Editing a minibinder against a DUF5626 domain-containing protein

The target is a DUF5626 domain-containing protein from Lactobacillales: MKKLVINFFVLGGGFFLNGHDTLASETKVNYDLNNHQLLETFTLEEQGEKVTITILDNSLFSRMPDKTYTVSKSKNNAWTISYKVNVKKNKITAAHSGQFTEIQGSFSNTSVKRHSDSLAIGKGSWKYRSATNVVQAKTTVSNNQLVIQ

The starting binder, 65 residues long, is: QSRARRRRLERFLRRGIREVKRQAKKQGITDPAMIRTIAKTAFMDEPGLSAVFTDEEFDRIYDSV

Here is the predicted structure of the unmutated complex.
Amino acid sequence: MKKLVINFFVLGGGFFLNGHDTLASETKVNYDLNNHQLLETFTLEEQGEKVTITILDNSLFSRMPDKTYTVSKSKNNAWTISYKVNVKKNKITAAHSGQFTEIQGSFSNTSVKRHSDSLAIGKGSWKYRSATNVVQAKTTVSNNQLVIQ
Amino acid sequence: QSRARRRRLERFLRRGIREVKRQAKKQGITDPAMIRTIAKTAFMDEPGLSAVFTDEEFDRIYDSV
């Protein structure tokens, strides 16, 4: 089950659904770094909104010693954050080539940064009507997997 | 630098875009803006391609595939 994680209905603590533990858990996507598929996609919900995450193995188009992945996160009918991460020996070596696109609203203060060997973040301020929210696609490397949220 | 090199790079780009569109459709991604963003991110920063094609040229090629 290469692209499945337990999404949105992660119940904190008890399996018996004791009633107070329905705090919405952050959902995340696990992608195995040994995967040989060109494109994988995952659908999940954040705050009741459909979010789509894709991982493209960009290394199939280059002869780089590092693996290159295009990581994309999209909120339905709103925006897409996309950027590249380079990975070598289970570490993020670069994060770059950000694209921030909107169907609705507008982005400002956008960035793509490698924060550590295990963390890259693409983020921006998304303004729609009178609300402004920071939205992001976070990539971590852990246990030979890319974890996107 | 030559027109022949540009034609080879365009054929490569067309093939890459076609494959991204095919895989996206297979995976059930229906948002056209998302698919274009994925493809533009994947290809327009690759060495050799960004030096030859502008964003406008990419969009024209993308729409023709």
């Amino acid at each position: 089950m290469k692209k499945l994680v337990i999404n949105f209905f992660v119940l904190g603590g008890g399996f018996f659904l004791n009633g107070h533990d329905t705090l919405a858990s952050e959902t995340k996507v696990n992608y195995d770094l040994n995967n040989h598929q060109l494109l994988e996609t995952f659908t999940l919900e954040e705050q009741g909104e459909k979010v789509t995450i894709t991982i493209l193995d960009n290394s199939l188009f280059s002869r780089m010693p590092d693996k290159t992945y295009t990581v994309s996160k999209s909120k339905n009918n709103a925006w897409t954050i996309s950027y590249k991460v380079n990975v070598k020996k289970n570490k993020i070596t670069a994060a770059h080539s950000g694209q921030f696109t909107e169907i609705q609203g507008s982005f400002s203060n956008t960035s793509v940064k490698r924060h550590s060997d295990s963390l890259a973040i693409g983020k921006g301020s998304w303004k729609y009507r009178s609300a402004t929210n920071v939205v992001q696609a976070k990539t971590t490397v852990s246990n030979n997997q890319l974890v996107i949220q | 630098q030559s027109r022949a090199r540009r034609r080879r790079l365009e054929r490569f780009l067309r093939r890459g875009i076609r494959e991204v569109k095919r895989q996206a459709k297979k995976q059930g991604i229906t948002d056209p803006a998302m698919i274009r963003t994925i493809a533009k991110t994947a290809f327009m920063d690759e060495p050799g391609l960004s030096a030859v094609f502008t964003d406008e040229e990419f969009d024209r090629i993308y729409d023709s595939v």

All structures here, and all verdicts on whether an edit strengthens, weakens or maintains binding, are computed rather than measured.

Candidate 1. The starting binder is the first template, meaning the best design so far. With p.Gln23Trp and p.Gln27Tyr in helix 1, it ranks far worse. Tyr27 still rests on target Thr41 but lacks the glutamine's hydrogen bond to the backbone of target Leu39. Trp23 keeps touching Leu39, while both it and binder Glu19 lose target Leu38. Rigid rings may fit here less well than flexible amides, though neither edit is tested alone.

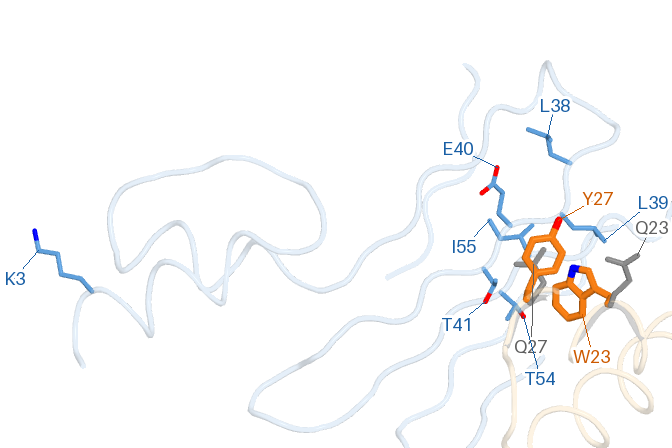
Edits p.Gln23Trp and p.Gln27Tyr beside target Leu38, Leu39 and Thr41, with old side chains gray, new ones orange and target residues blue. Here and below, any dashes link polar atoms that lie close in one sampled model; the text follows the consensus of the predictions, so the two can differ.

Candidate 2. The edit p.Ala42Arg, in helix 2, is predicted to make binding far weaker. In the template, the backbone of Ala42 hydrogen-bonds to target Asn58 and Lys84. The arginine cannot be placed reliably. Plausibly, such a close backbone approach leaves little room for a long side chain, especially a positive one near a lysine.

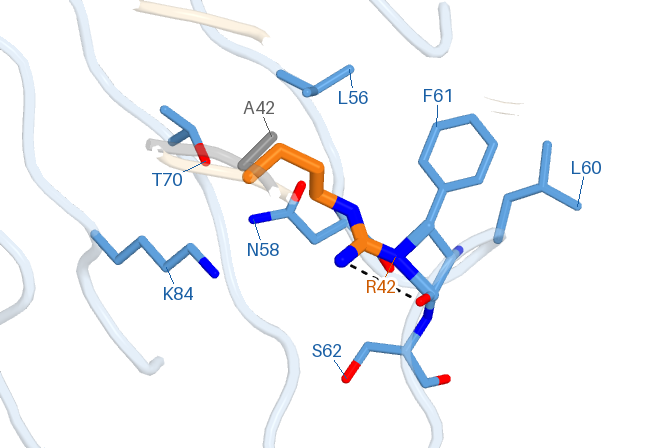
Edit p.Ala42Arg with target Asn58, Phe61 and Lys84.

Candidate 3. Combining p.Met34His and p.Thr41Asn in helix 2 gives a design that ranks far worse. Both original residues lie against the target's strands: Met34 on Thr52, Thr54 and Ser74, and Thr41 on Thr70, Ser82 and Tyr83, with a hydrogen bond to Ser82. The prediction leaves the new arrangement uncertain. Either of these more polar replacements could spoil that packing.

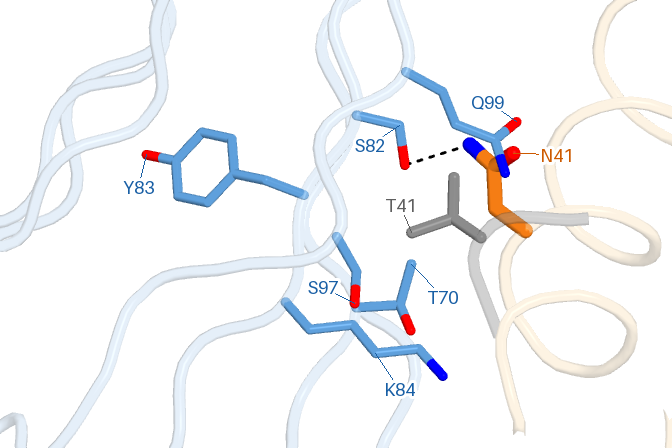
Edit p.Thr41Asn with target Thr70, Ser82 and Tyr83.

Candidate 4. With p.Phe43Leu in helix 2 and p.Val52Glu in helix 3, the binder ranks far better and becomes the template. Leu43 meets target Phe61, as the phenylalanine did, and position 52 has no lasting target contact in either form. Elsewhere, binder Val20 reaches Phe61, Glu19 moves from target Leu38 to Leu60, and Gln27 gains a hydrogen bond to target Gln37, while Ala42 loses its bond to target Asn58. The smaller leucine may let the helices settle around the Phe61 loop, but Glu52 could contribute indirectly.

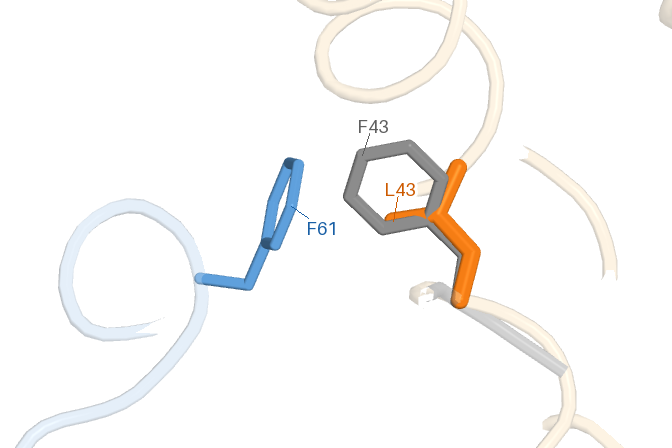
Edit p.Phe43Leu beside target Phe61.

Candidate 5. The helix 2 pair p.Ala33Phe and p.Thr41Leu ranks far worse than the new template. There, Ala33 touches target Ile103 and binder Thr41 hydrogen-bonds to target Ser82. No dependable model of the edited interface emerges. Leucine has no hydroxyl to keep that bond, and phenylalanine needs much more space than alanine, so either could be responsible.

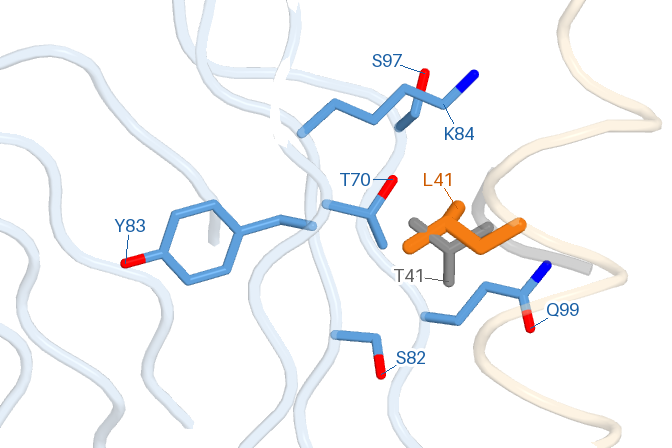
Edit p.Thr41Leu with target Thr70, Ser82 and Tyr83.

Candidate 6. A binder carrying p.Gln27Trp in helix 1 and p.Thr41Met in helix 2 is predicted to bind far more weakly. The edits remove side chains that both pack and hydrogen-bond: Gln27 bonds to target Gln37 and the Leu39 backbone, and binder Thr41 to target Ser82. Where the replacements sit is unresolved, but trading these polar groups for hydrophobic bulk is a likely cost.

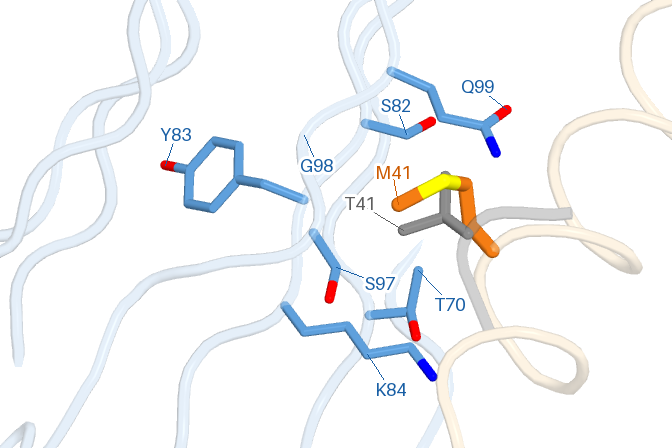
Edit p.Thr41Met near target Thr70, Ser82 and Gln99.

Candidate 7. Together, p.Ile38Phe and p.Asp45Glu in helix 2 rank far worse. In the template, Ile38 lies on target Thr54, while Asp45 forms a salt bridge with target Lys84 and hydrogen bonds with His96 and Ser97. Each edit keeps the broad chemical class but enlarges the side chain. Crowding is therefore a reasonable guess, although the model is too uncertain to show it.

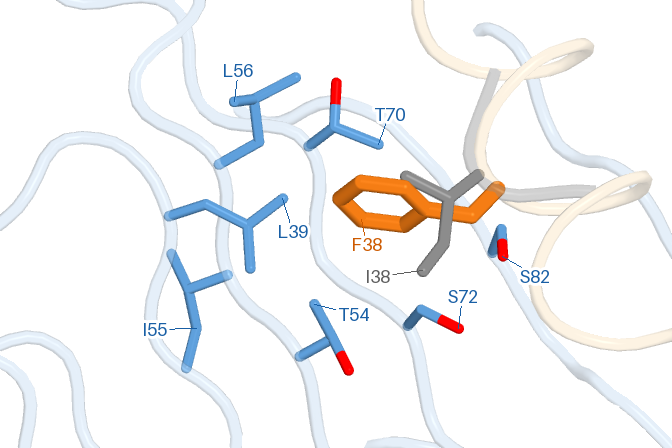
Edit p.Ile38Phe among target Thr54, Leu56 and Ser72.

Candidate 8. On its own, p.Ile29Leu in the loop between helices 1 and 2 ranks better, and it is carried forward. Ile29 touches target Leu39 and Thr41, whereas Leu29 keeps only the threonine. Binder Met34 picks up target Lys73, and Val20 loses target Phe61. These contacts do not readily explain the gain. Moving the side chain's branch away from the backbone may simply suit the loop.

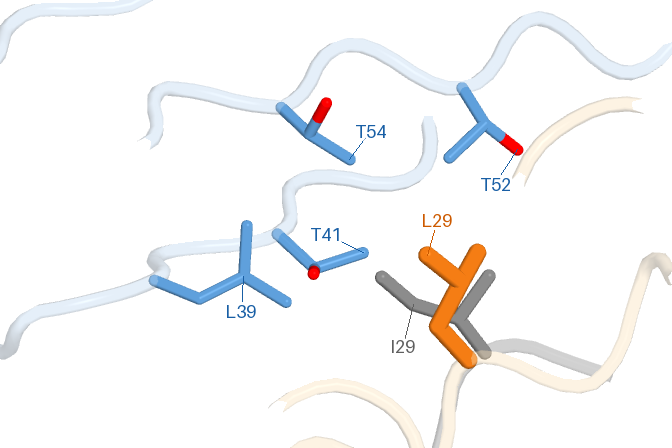
Edit p.Ile29Leu beside target Leu39 and Thr41.

Candidate 9. With p.Lys26Gln in helix 1 and p.Thr41Trp in helix 2, predicted binding is far weaker. Lys26 only grazes target Gln37, whereas binder Thr41 is seated against target Thr70, Ser82 and Tyr83. Neither new residue can be located with confidence. Asparagine, leucine, methionine and tryptophan at position 41 all accompany large losses, suggesting a site sized for threonine, although each comes with a second edit.

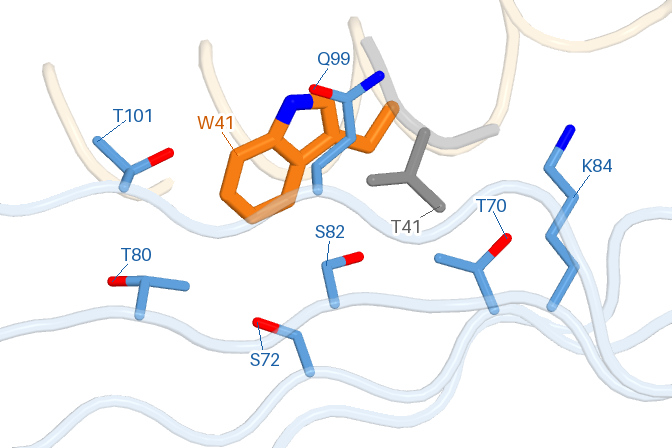
Edit p.Thr41Trp among target Thr70, Ser82 and Lys84.

Candidate 10. The single edit p.Gly16Val, in helix 1, ranks worse. Glycine scarcely reaches target Phe61, and valine does pack against it, but the rest of the helix changes partners. Binder Glu19 slips from target Leu60 to Leu38, Gln23 loses Leu38, and Gln27 trades its bond to target Gln37 for one to the target's Thr41 backbone. The added bulk may nudge the helix out of a better position, outweighing the new contact.

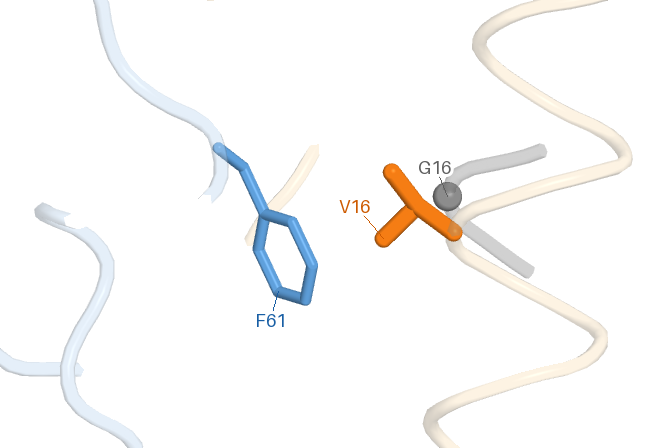
Edit p.Gly16Val beside target Phe61.

Candidate 11. With p.Met34Tyr in helix 2, the design ranks about the same, and the template keeps methionine. Tyrosine covers much the same patch of target strands, reaches Thr80, and adds hydrogen bonds to the Thr54 side chain and the backbones of Thr52, Thr54 and Ser72. Polar groups must shed water to bond with each other, which may be why the richer contacts bring no net advantage.

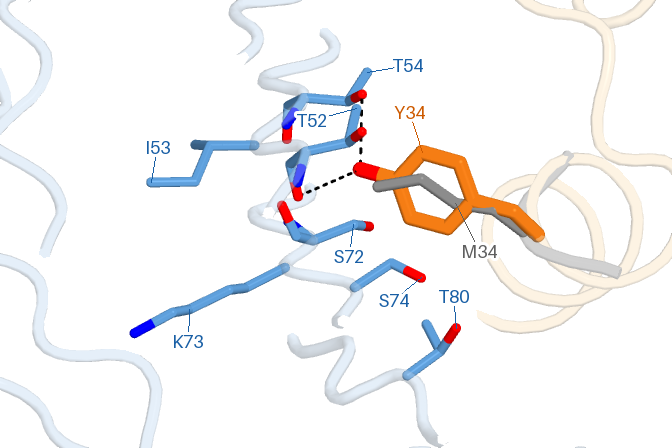
Edit p.Met34Tyr with target Thr52, Thr54, Ser72 and Thr80.

Candidate 12. Pairing p.Asp45Gly in helix 2 with p.Gly48Glu in helix 3 gives a binder predicted to bind more tightly, and both edits enter the template. Gly45 gives up the salt bridge to target Lys84 but hydrogen-bonds to target Ser97 through its own backbone. Position 48 has no consistent target partner before or after. Binder Phe12 gains target Met64, Val20 regains target Phe61, and Gln23 shifts from target Leu38 to Leu60. Removing the aspartate may allow closer seating, or replacing glycine may steady helix 3; the pair cannot separate these ideas.

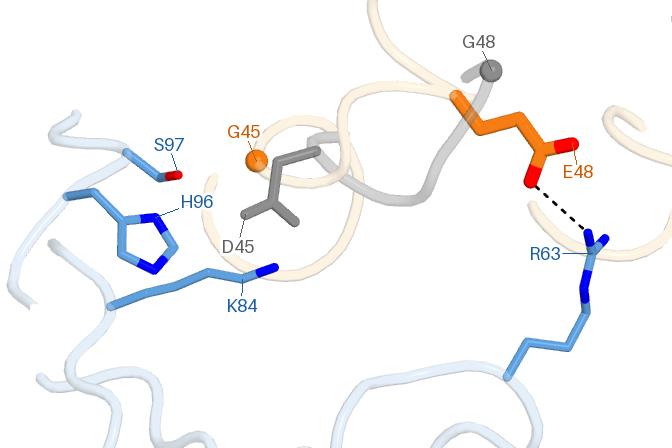
Edits p.Asp45Gly and p.Gly48Glu with target Arg63, Lys84, His96 and Ser97.

Candidate 13. The edits p.Val20Ile in helix 1 and p.Met34Phe in helix 2 rank worse. Both larger residues retain the old contacts, with Ile20 adding target Leu56 and Phe34 adding target Thr80. However, binder Glu19 and Gln23 leave target Leu60 for Leu38, and Phe12 loses target Met64. The local gains seem to come at the expense of the wider fit.

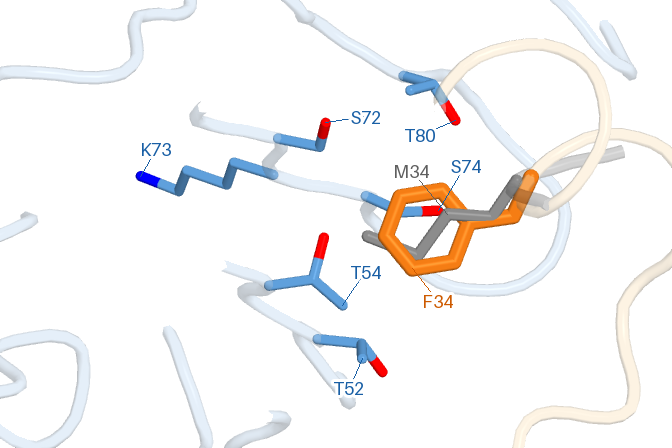
Edit p.Met34Phe with target Thr52, Thr54, Ser74 and Thr80.

Candidate 14. Introducing p.Leu9Ala in helix 1 and p.Leu43Tyr in helix 2 weakens predicted binding. Leu9 only brushes target Arg63, and alanine makes no persistent contact. Tyr43 stays on target Phe61, but binder Val20 loses that ring as Glu19 gains it, and Glu19 and Gln23 again exchange target Leu60 for Leu38. This agrees with candidate 4 in suggesting that leucine fits position 43 better than an aromatic residue, though losing Leu9 could also matter.

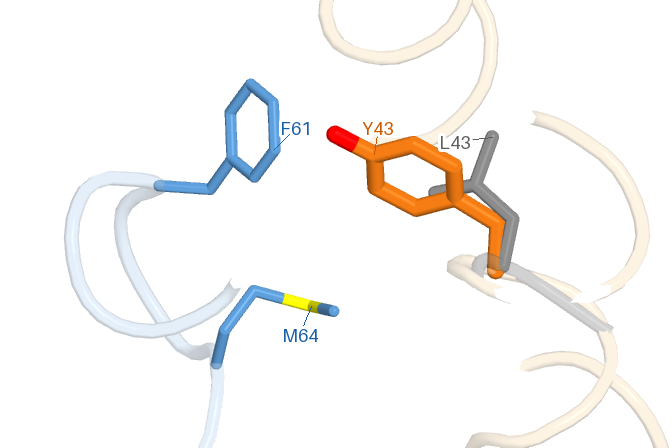
Edit p.Leu43Tyr beside target Phe61 and Met64.

Candidate 15. In helix 3, p.Glu48Asn leaves the ranking essentially unchanged, so Glu48 stays. Neither residue holds a contact with the target, and the remaining interface is undisturbed. The negative charge at this position is thus unlikely to explain the gain in candidate 12.

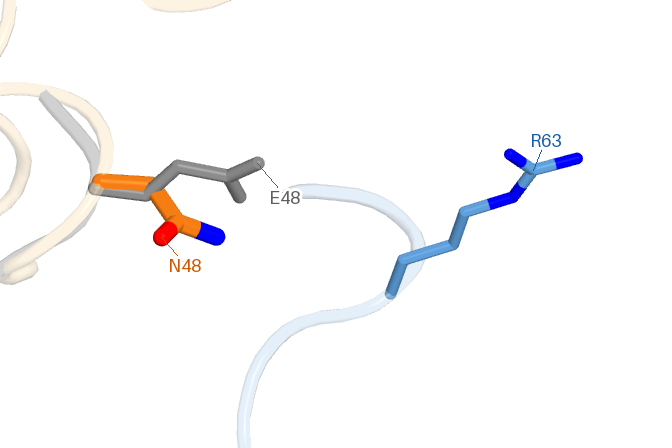
Edit p.Glu48Asn with target Arg63.

Candidate 16. A design with p.Phe12Asn in helix 1 and p.Leu43Phe in helix 2 ranks worse. Phe12 spreads across target Phe61, Arg63 and Met64, and the small, polar asparagine keeps none of these contacts. Phe43 still meets Phe61, but binder Ala42 loses it and recovers its bond to target Asn58, while Glu19 and Gln23 lose target Leu60. Either edit could loosen the fit around this loop.

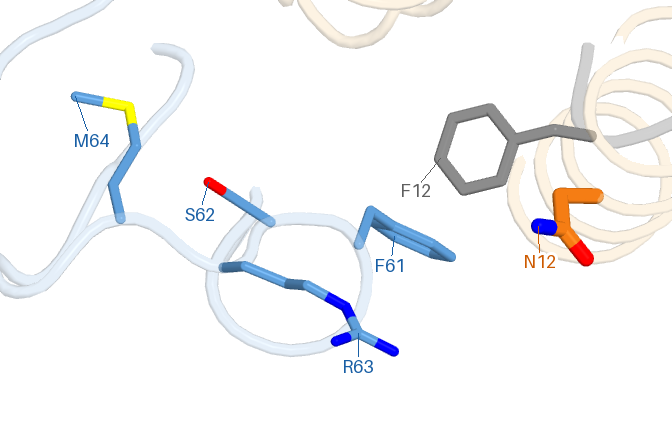
Edit p.Phe12Asn with target Phe61, Arg63 and Met64.

The best design overall is candidate 12, which ranks far better than the start and carries p.Ile29Leu, p.Phe43Leu, p.Asp45Gly, p.Gly48Glu and p.Val52Glu. Its sequence is: QSRARRRRLERFLRRGIREVKRQAKKQGLTDPAMIRTIAKTALMGEPELSAEFTDEEFDRIYDSV

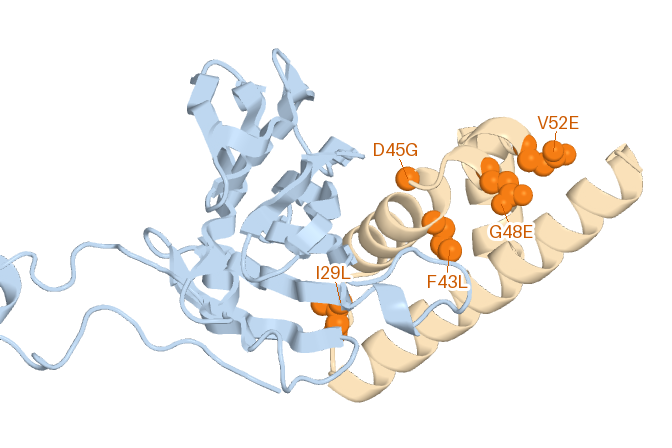
The whole final complex, with the target pale blue, the binder pale orange and side chains that differ from the start as orange spheres.

In this confidently modelled interface, the predictions favor modest side chains where helix 2 crosses the target's serine- and threonine-rich strands. Binder Thr37 and Thr41 combine packing with hydrogen bonds to target Thr101 and Ser82, respectively. Binder Ile38 and Met34 cover target Thr54, with tyrosine tolerated at 34. Small Ala42 and Gly45 bond through their backbones to target Lys84 and Ser97, and binder Glu46 supplies a salt bridge to Lys84.

Around target Phe61, the predictions favor a hydrophobic cluster of binder Phe12, Val20 and Leu43, with glycine rather than valine at 16. They also favor Gln27, whose amide bonds to target Gln37 and the Leu39 backbone, and leucine at binder position 29, the only improvement isolated as a single edit.

Designs rank lower when they replace binder Thr41, enlarge positions 16, 38 or 42, or put rings at 27 or 43, although much of that evidence comes from paired edits. An added contact appears to be a poor bargain if it draws helix 1 away from target Leu60.